The target is a DUF2288 domain-containing protein from Pseudomonadota.

Target sequence: MTNPKEILRAKVNLETAQMQWREMQRYFASGAAIFVAPELDLVETAYQMSEDNAPLISQWMAAGQFGKVTDEQAQVWWDADAVLWAVVVSPWVLVQPAGDDN

Starting binder sequence: QSAESRRERRHREAFETLIKALEENPGDTELATEIFEYIMAYRESFPDIFEKFLERFEEIAAAA

In silico complex, binder last:
């Protein structure tokens, strides 16, 4: 029998999409865009955030792996017309750089 | 066969999980609606996934 956590993790996975940064400006402007470092698993990060795992989120923030997208990073991505992996964990959108995986 | 991306594999595994959950509870209309919406969202990006899981979804709906 499929348990609720497996179902939720599967839904988070299917809600990930590649999006152009230029199309996400409303999330950035409202402070809802969250950077997720490339070395983290985006789906797991979104799942743990949806479960309100504050200790783990705090560890990622302290390591510089999780946090609001800065003005400087937003400008870099805008200039490059960057495509990012994105998933919504309402009211937030988590974004992760694409293309580092071979 | 091994050319499948890590993300594509995860998407396929996620669909398998949700479809099995629906097979275990075919009357779960909310889950069925969500699965259908996910399948439609993948129509252009992952057409092989779309075609496979749409067929499986329809088989469950027909049996319910």
């Amino acid at each position: 029998m499929t348990n609720p956590k497996e179902i939720l993790r599967a839904k988070v996975n299917l809600e990930t999409a590649q999006m152009q940064w230029r199309e996400m400006q409303r999330y950035f402007a409202s402070g809802a865009a969250i950077f997720v470092a490339p070395e983290l698993d985006l789906v797991e990060t979104a799942y743990q955030m949806s479960e309100d795992n504050a200790p783990l989120i705090s560890q990622w923030m302290a390591a510089g792996q999780f946090g609001k997208v800065t003005d400087e990073q937003a400008q870099v991505w805008w200039d490059a017309d960057a495509v990012l992996w994105a998933v919504v964990v309402s009211p937030w959108v988590l974004v992760q750089p694409a293309g580092d995986d071979n | 066969q091994s050319a499948e991306s890590r993300r594509e594999r995860r998407h396929r595994e996620a669909f398998e999980t949700l479809i099995k959950a629906l097979e275990e509870n075919p009357g779960d209309t909310e889950l069925a609606t969500e699965i259908f919406e996910y399948i439609m969202a993948y129509r252009e990006s992952f057409p092989d996934i779309f075609e496979k899981f749409l067929e499986r979804f329809e088989e469950i709906a027909a049996a319910a």

All structures and outcomes here are computed predictions, and none has been measured in an experiment.

## Design 1: position 38

Changing Y to L at position 38 of the binder gives a design that ranks far worse than its parent, the starting sequence. In the parent, Y38 on helix 2 lies against target K11, L14 and E15 and hydrogen bonds to E15. With leucine, the binder cannot be placed reliably on the target. Leucine is shorter and has no hydroxyl, so the ring's reach, the hydrogen bond or both probably matter.

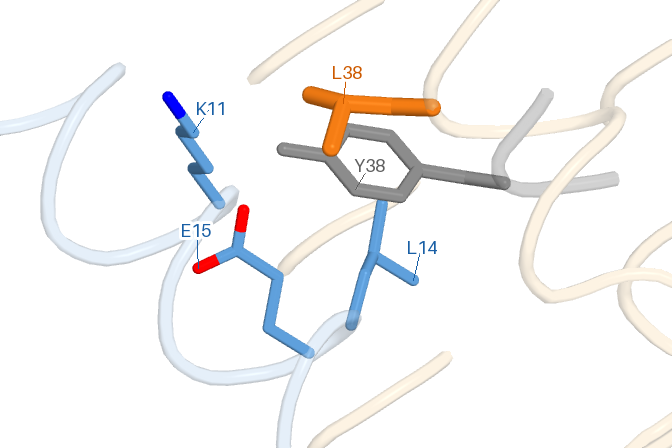
Y to L at position 38, with the old side chain in gray, the new one in orange and target K11, L14 and E15 in blue. Only one of the repeated predictions is pictured each time, with dashes for its possible hydrogen bonds; the text follows the consensus of the predictions, so the two can differ.

## Design 2: positions 7, 34 and 42

This design combines R to W at position 7, E to D at position 34 and Y to F at position 42. It scores above the parent and replaces it.

On helix 1, binder R7 touches only target W85, whereas the broad ring of W7 also reaches T16 and V43. On helix 2, D34 keeps the salt bridge to target K11 and adds packing there, while F42 stays against target L14 but lacks the hydroxyl that bonded to its backbone. Binder R10 also gains contact with target V43, and binder H11 bonds to the backbone of target T16. Tryptophan's wider coverage may contribute, but this comparison cannot separate the three substitutions.

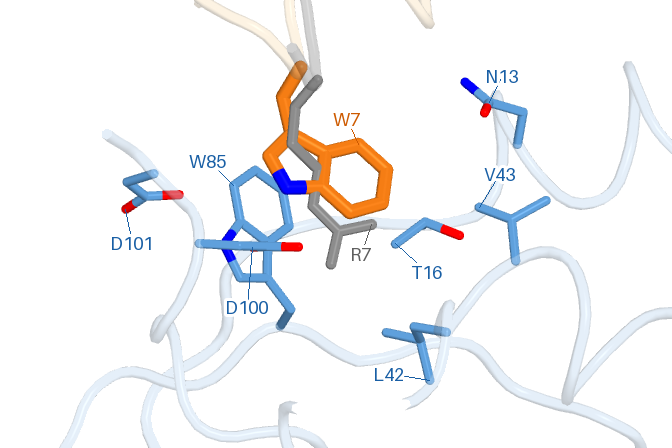
R to W at position 7, with target residues including T16, V43 and W85.

## Design 3: position 15

F to W at position 15 is expected to hurt. Either ring rests on target L14 from helix 1, but with tryptophan, binder H11 loses its bond to the backbone of target T16. The extra bulk finds no new partner and may shift its neighbors.

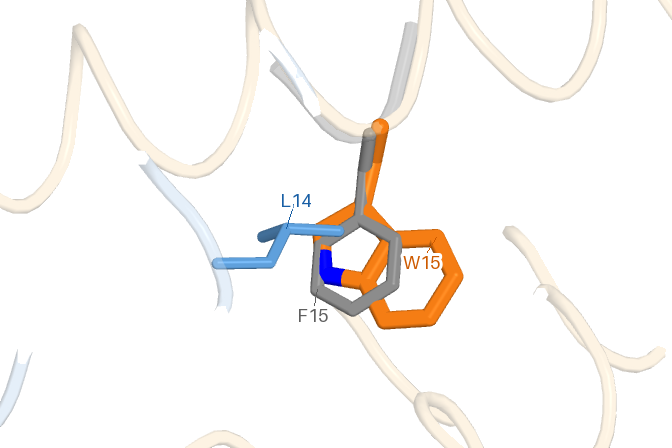
F to W at position 15, beside target L14.

## Design 4: position 14

With A to G at position 14, the design ranks worse. The methyl group of binder A14, on helix 1, nestles among target A10, N13 and L14, which glycine only grazes. Binder L18 gains contact with target L14, evidently without compensating. Glycine probably leaves a gap and may also loosen the helix.

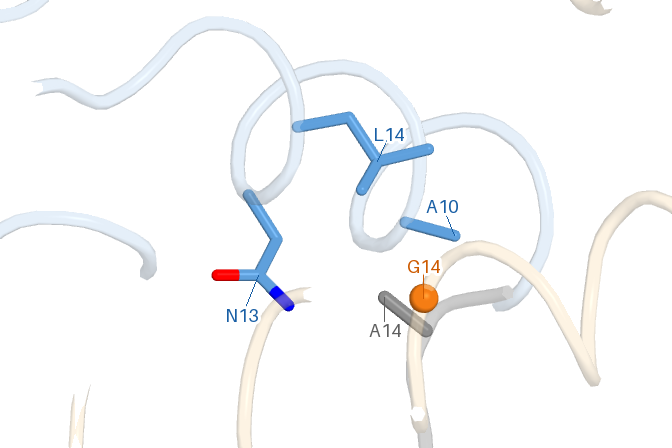
A to G at position 14, with target A10, N13 and L14.

## Design 5: position 24

E to L at position 24 scores far below the parent. Binder E24, late in helix 1, leans on target M1 and hydrogen bonds to both the backbone and side chain of target T2. Leucine cannot make those bonds, which may explain why no dependable complex is predicted.

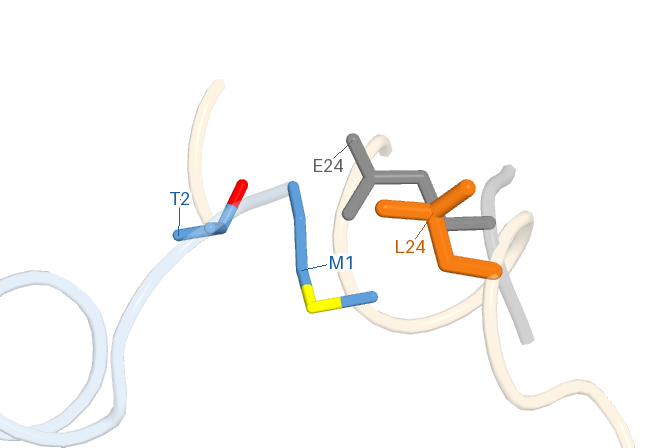
E to L at position 24, with target M1 and T2.

## Design 6: positions 6, 14 and 24

Together, R to V at position 6, A to S at position 14 and E to R at position 24 rank far worse than the parent. On helix 1, V6 gives up a faint contact with target D100. S14 still meets target A10 and L14 and now hydrogen bonds to N13, while R24 keeps target M1 but loses the bonds to T2. Binder W7 also leaves target T16 and V43, and binder R10 leaves V43. The losses run along the helix, and no single substitution can be blamed.

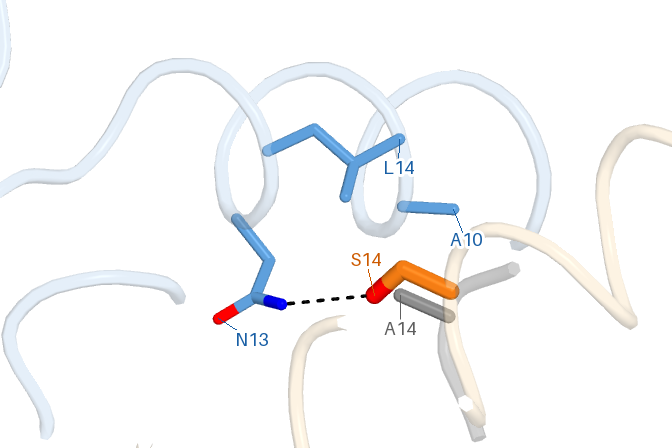
A to S at position 14, with target A10, N13 and L14.

## Design 7: position 3

A to E at position 3 is expected to help, and this design becomes the parent. Neither residue holds a consistent contact with the target here, so contacts do not explain the gain. One possibility is that a negative charge near the start of helix 1 stabilizes it by complementing the helix dipole.

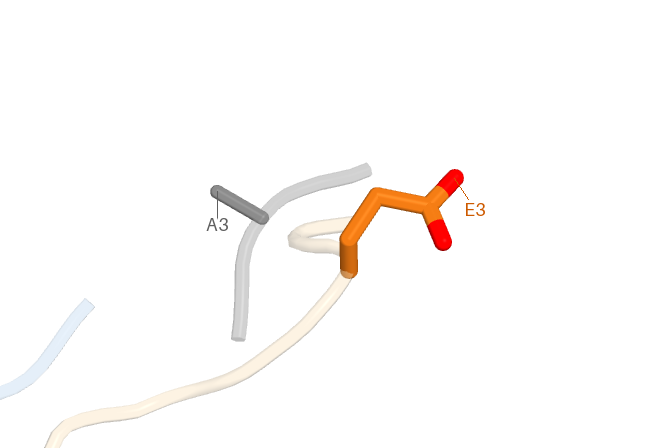
A to E at position 3, with no target residue near enough to draw.

## Design 8: position 18

The design carrying L to Y at position 18 scores far below the parent. Binder L18, on helix 1, fits among target I7, A10 and K11. With tyrosine the binder's placement becomes uncertain, suggesting that a long ring with a polar tip does not suit this space.

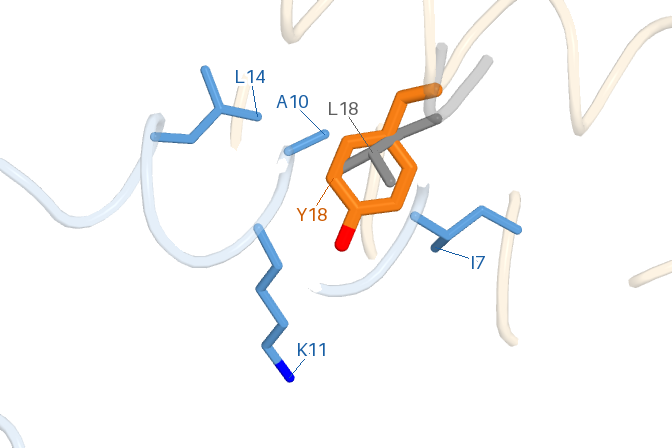
L to Y at position 18, with target I7, A10, K11 and L14.

## Design 9: position 20

K to R at position 20 ranks worse. Both side chains are positive, and both only brush target T2 from helix 1. The contacts offer no explanation.

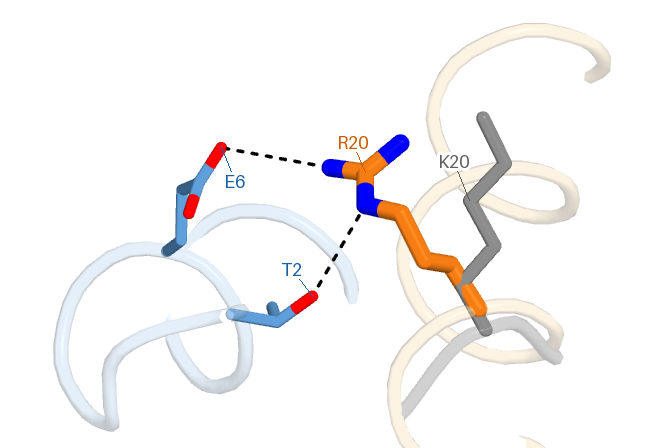
K to R at position 20, with target T2 and E6.

## Design 10: positions 17, 34 and 38

Here T to N at position 17, D to E at position 34 and Y to L at position 38 are jointly expected to hurt greatly. In the parent, T17 on helix 1 sits against target E6 and A10, D34 pairs with target K11, and Y38 spans target K11, L14 and E15. The variant yields no trustworthy arrangement. Leucine at position 38 has that effect alone in design 1, so little can be concluded about the other two.

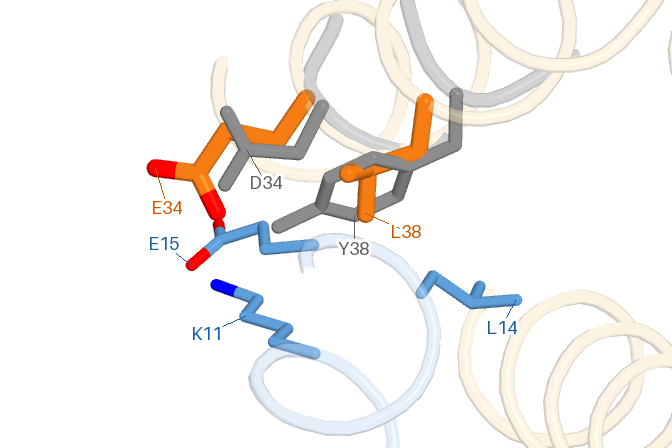
Y to L at position 38 and D to E at position 34, laid onto the parent's pose, with target K11, L14 and E15.

## Design 11: position 7

Changing W to R at position 7 puts the design far below the parent. Arginine keeps target W85 but loses T16 and V43. Binder R10 also loses its contact with target V43 and its backbone hydrogen bond to target N13. This reversal isolates one substitution from design 2 and supports the idea that the patch suits a broad aromatic ring better than a flexible, charged chain.

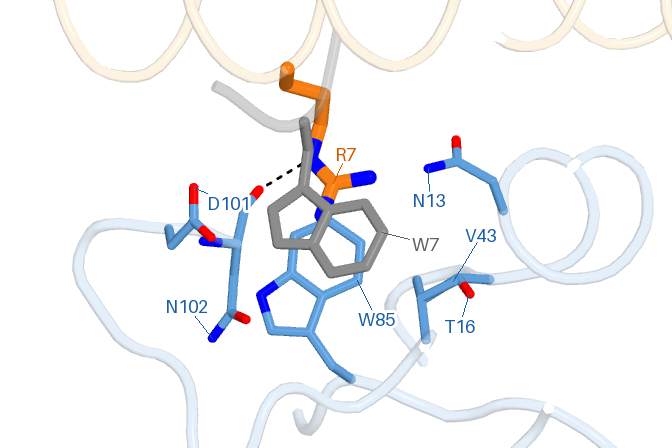
W to R at position 7, with target residues including N13, T16, V43 and W85.

## Design 12: position 6

R to S at position 6 ranks far worse. Binder R6 only skims target D101, and serine has no lasting contact, a difference too small to explain the drop. Arginine may offer longer-range attraction to the acidic target residues D100 and D101.

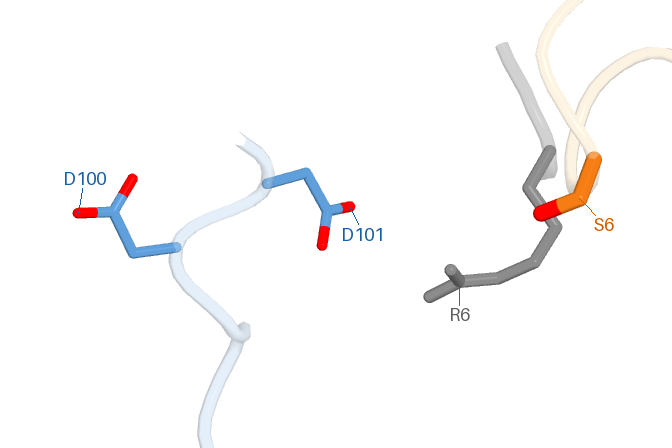
R to S at position 6, with target D100 and D101.

## Design 13: positions 7, 8 and 10

A design with W to R at position 7, E to T at position 8 and R to E at position 10 scores far below the parent. Binder R7 again retains only target W85, and position 8 has no stable contact either way. Binder R10, also on helix 1, forms a salt bridge with target D41 and contacts N13 and V43, whereas E10 puts a negative charge beside D41. Repulsion is plausible, but its cost is unclear because the position 7 substitution causes a large drop alone.

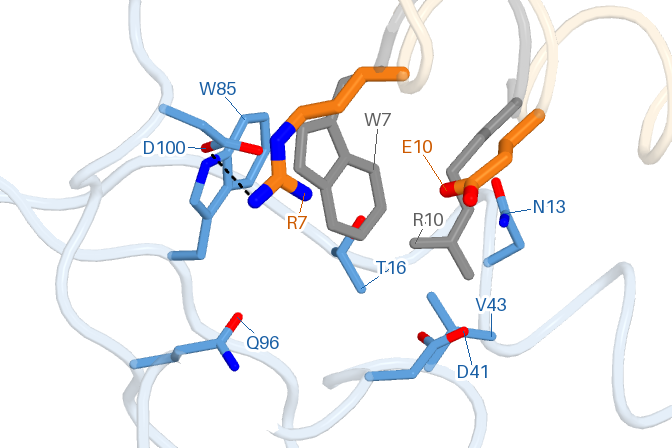
W to R at position 7 and R to E at position 10, with target residues including T16, D41, V43 and W85.

## Design 14: position 46

With F to Y at position 46, the design ranks better and becomes the parent. In this binder loop, phenylalanine has no persistent target contact, and tyrosine just reaches target W85. Meanwhile, binder R10 loses its contacts with target N13 and V43. These changes do not readily explain the gain, though a hydroxyl might suit the loop's surroundings.

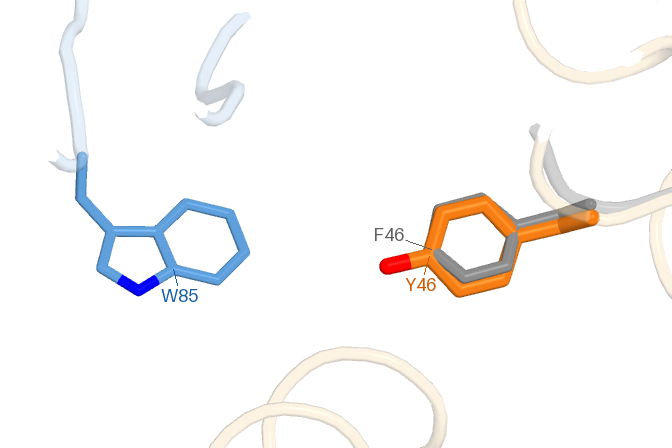
F to Y at position 46, with target W85.

## Design 15: positions 14, 21 and 42

Combining A to I at position 14, A to L at position 21 and F to W at position 42 is expected to hurt greatly. In the parent, A14 meets target A10, N13 and L14, A21 on helix 1 meets target T2 and I7, and F42 meets target L14. All three replacements are larger, and no reliable complex emerges. Crowding is a likely cause, though it cannot be traced to one position.

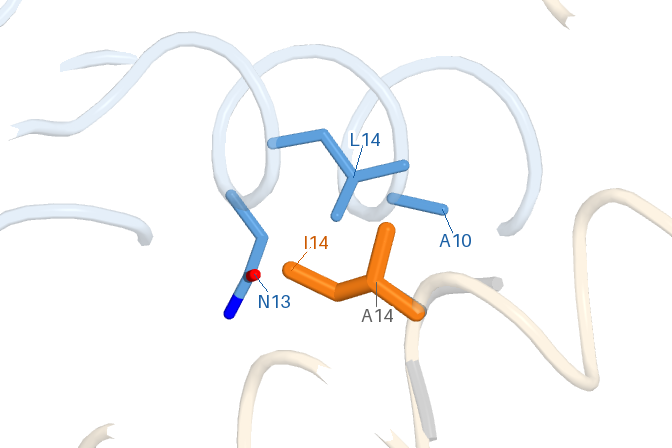
A to I at position 14, laid onto the parent's pose, with target A10, N13 and L14.

## Design 16: positions 1, 3 and 15

Q to H at position 1, E to L at position 3 and F to I at position 15 together rank far worse. In the current parent, E3 does engage the target, lying against A98 and G99 and hydrogen bonding to W85 and the G99 backbone. L3 keeps none of this. At the binder's tip, H1 loses a glancing contact with target D101, while I15 stays on target L14.

Binder H11 trades its bond to target N13 for bonds to the backbones of N13 and T16, and binder L18 gains target L14. Losing glutamate's contacts is a plausible cause, but the substitutions are not tested separately.

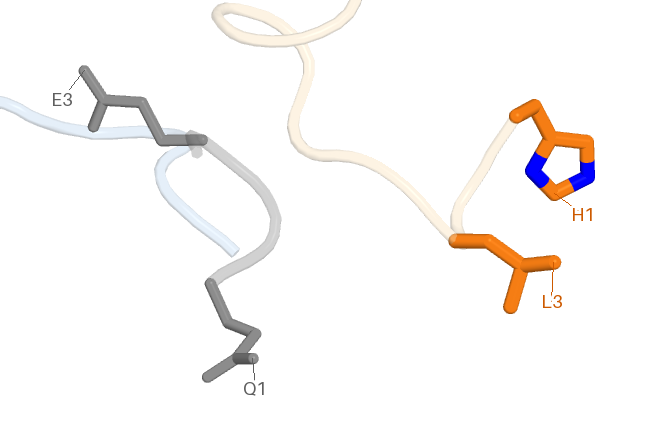
E to L at position 3 and Q to H at position 1, with the parent laid onto the new pose and no target residue near enough to draw.

## What the predictions favor

The best overall is design 14, which ranks far better than the start and has a confidently predicted interface. It carries A to E at position 3, R to W at position 7, E to D at position 34, Y to F at position 42 and F to Y at position 46.

Final binder sequence: QSEESRWERRHREAFETLIKALEENPGDTELATDIFEYIMAFRESYPDIFEKFLERFEEIAAAA

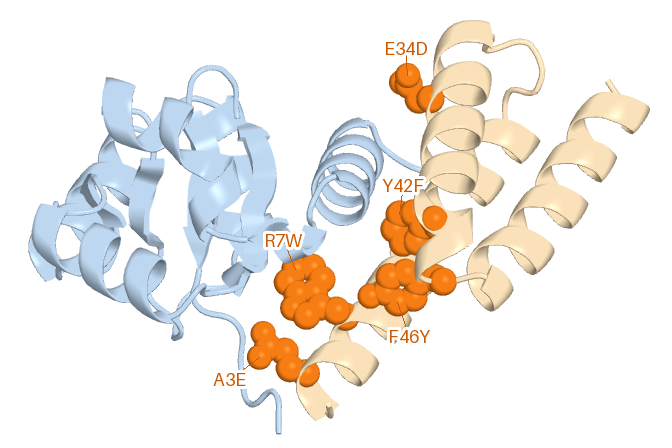
The final complex, with the target in pale blue, the binder in pale orange and side chains that differ from the start as orange spheres.

The predictions favor a closely fitted center around target A10 and L14. The binder supplies small residues at A14 and A21, medium ones at T17 and L18, and rings at H11, F15, Y38 and F42. Two aromatics have especially strong support: W7 over target T16, V43 and W85, and Y38 with its hydrogen bond to target E15.

Around that center, they favor matched polar groups: binder E24 bonding to target T2, binder R10 opposite target D41, and an acid at position 34 opposite target K11. Binder E3, R6, K20 and Y46 are also preferred, for less certain reasons.

They disfavor extra bulk at positions 15 and 18, glycine at 14, leucine at 24 or 38, arginine at 7 or 20, and serine at 6. Enlarging positions 14, 21 and 42 or reversing the charge at 10 also looks unfavorable, though that evidence comes only from combined substitutions.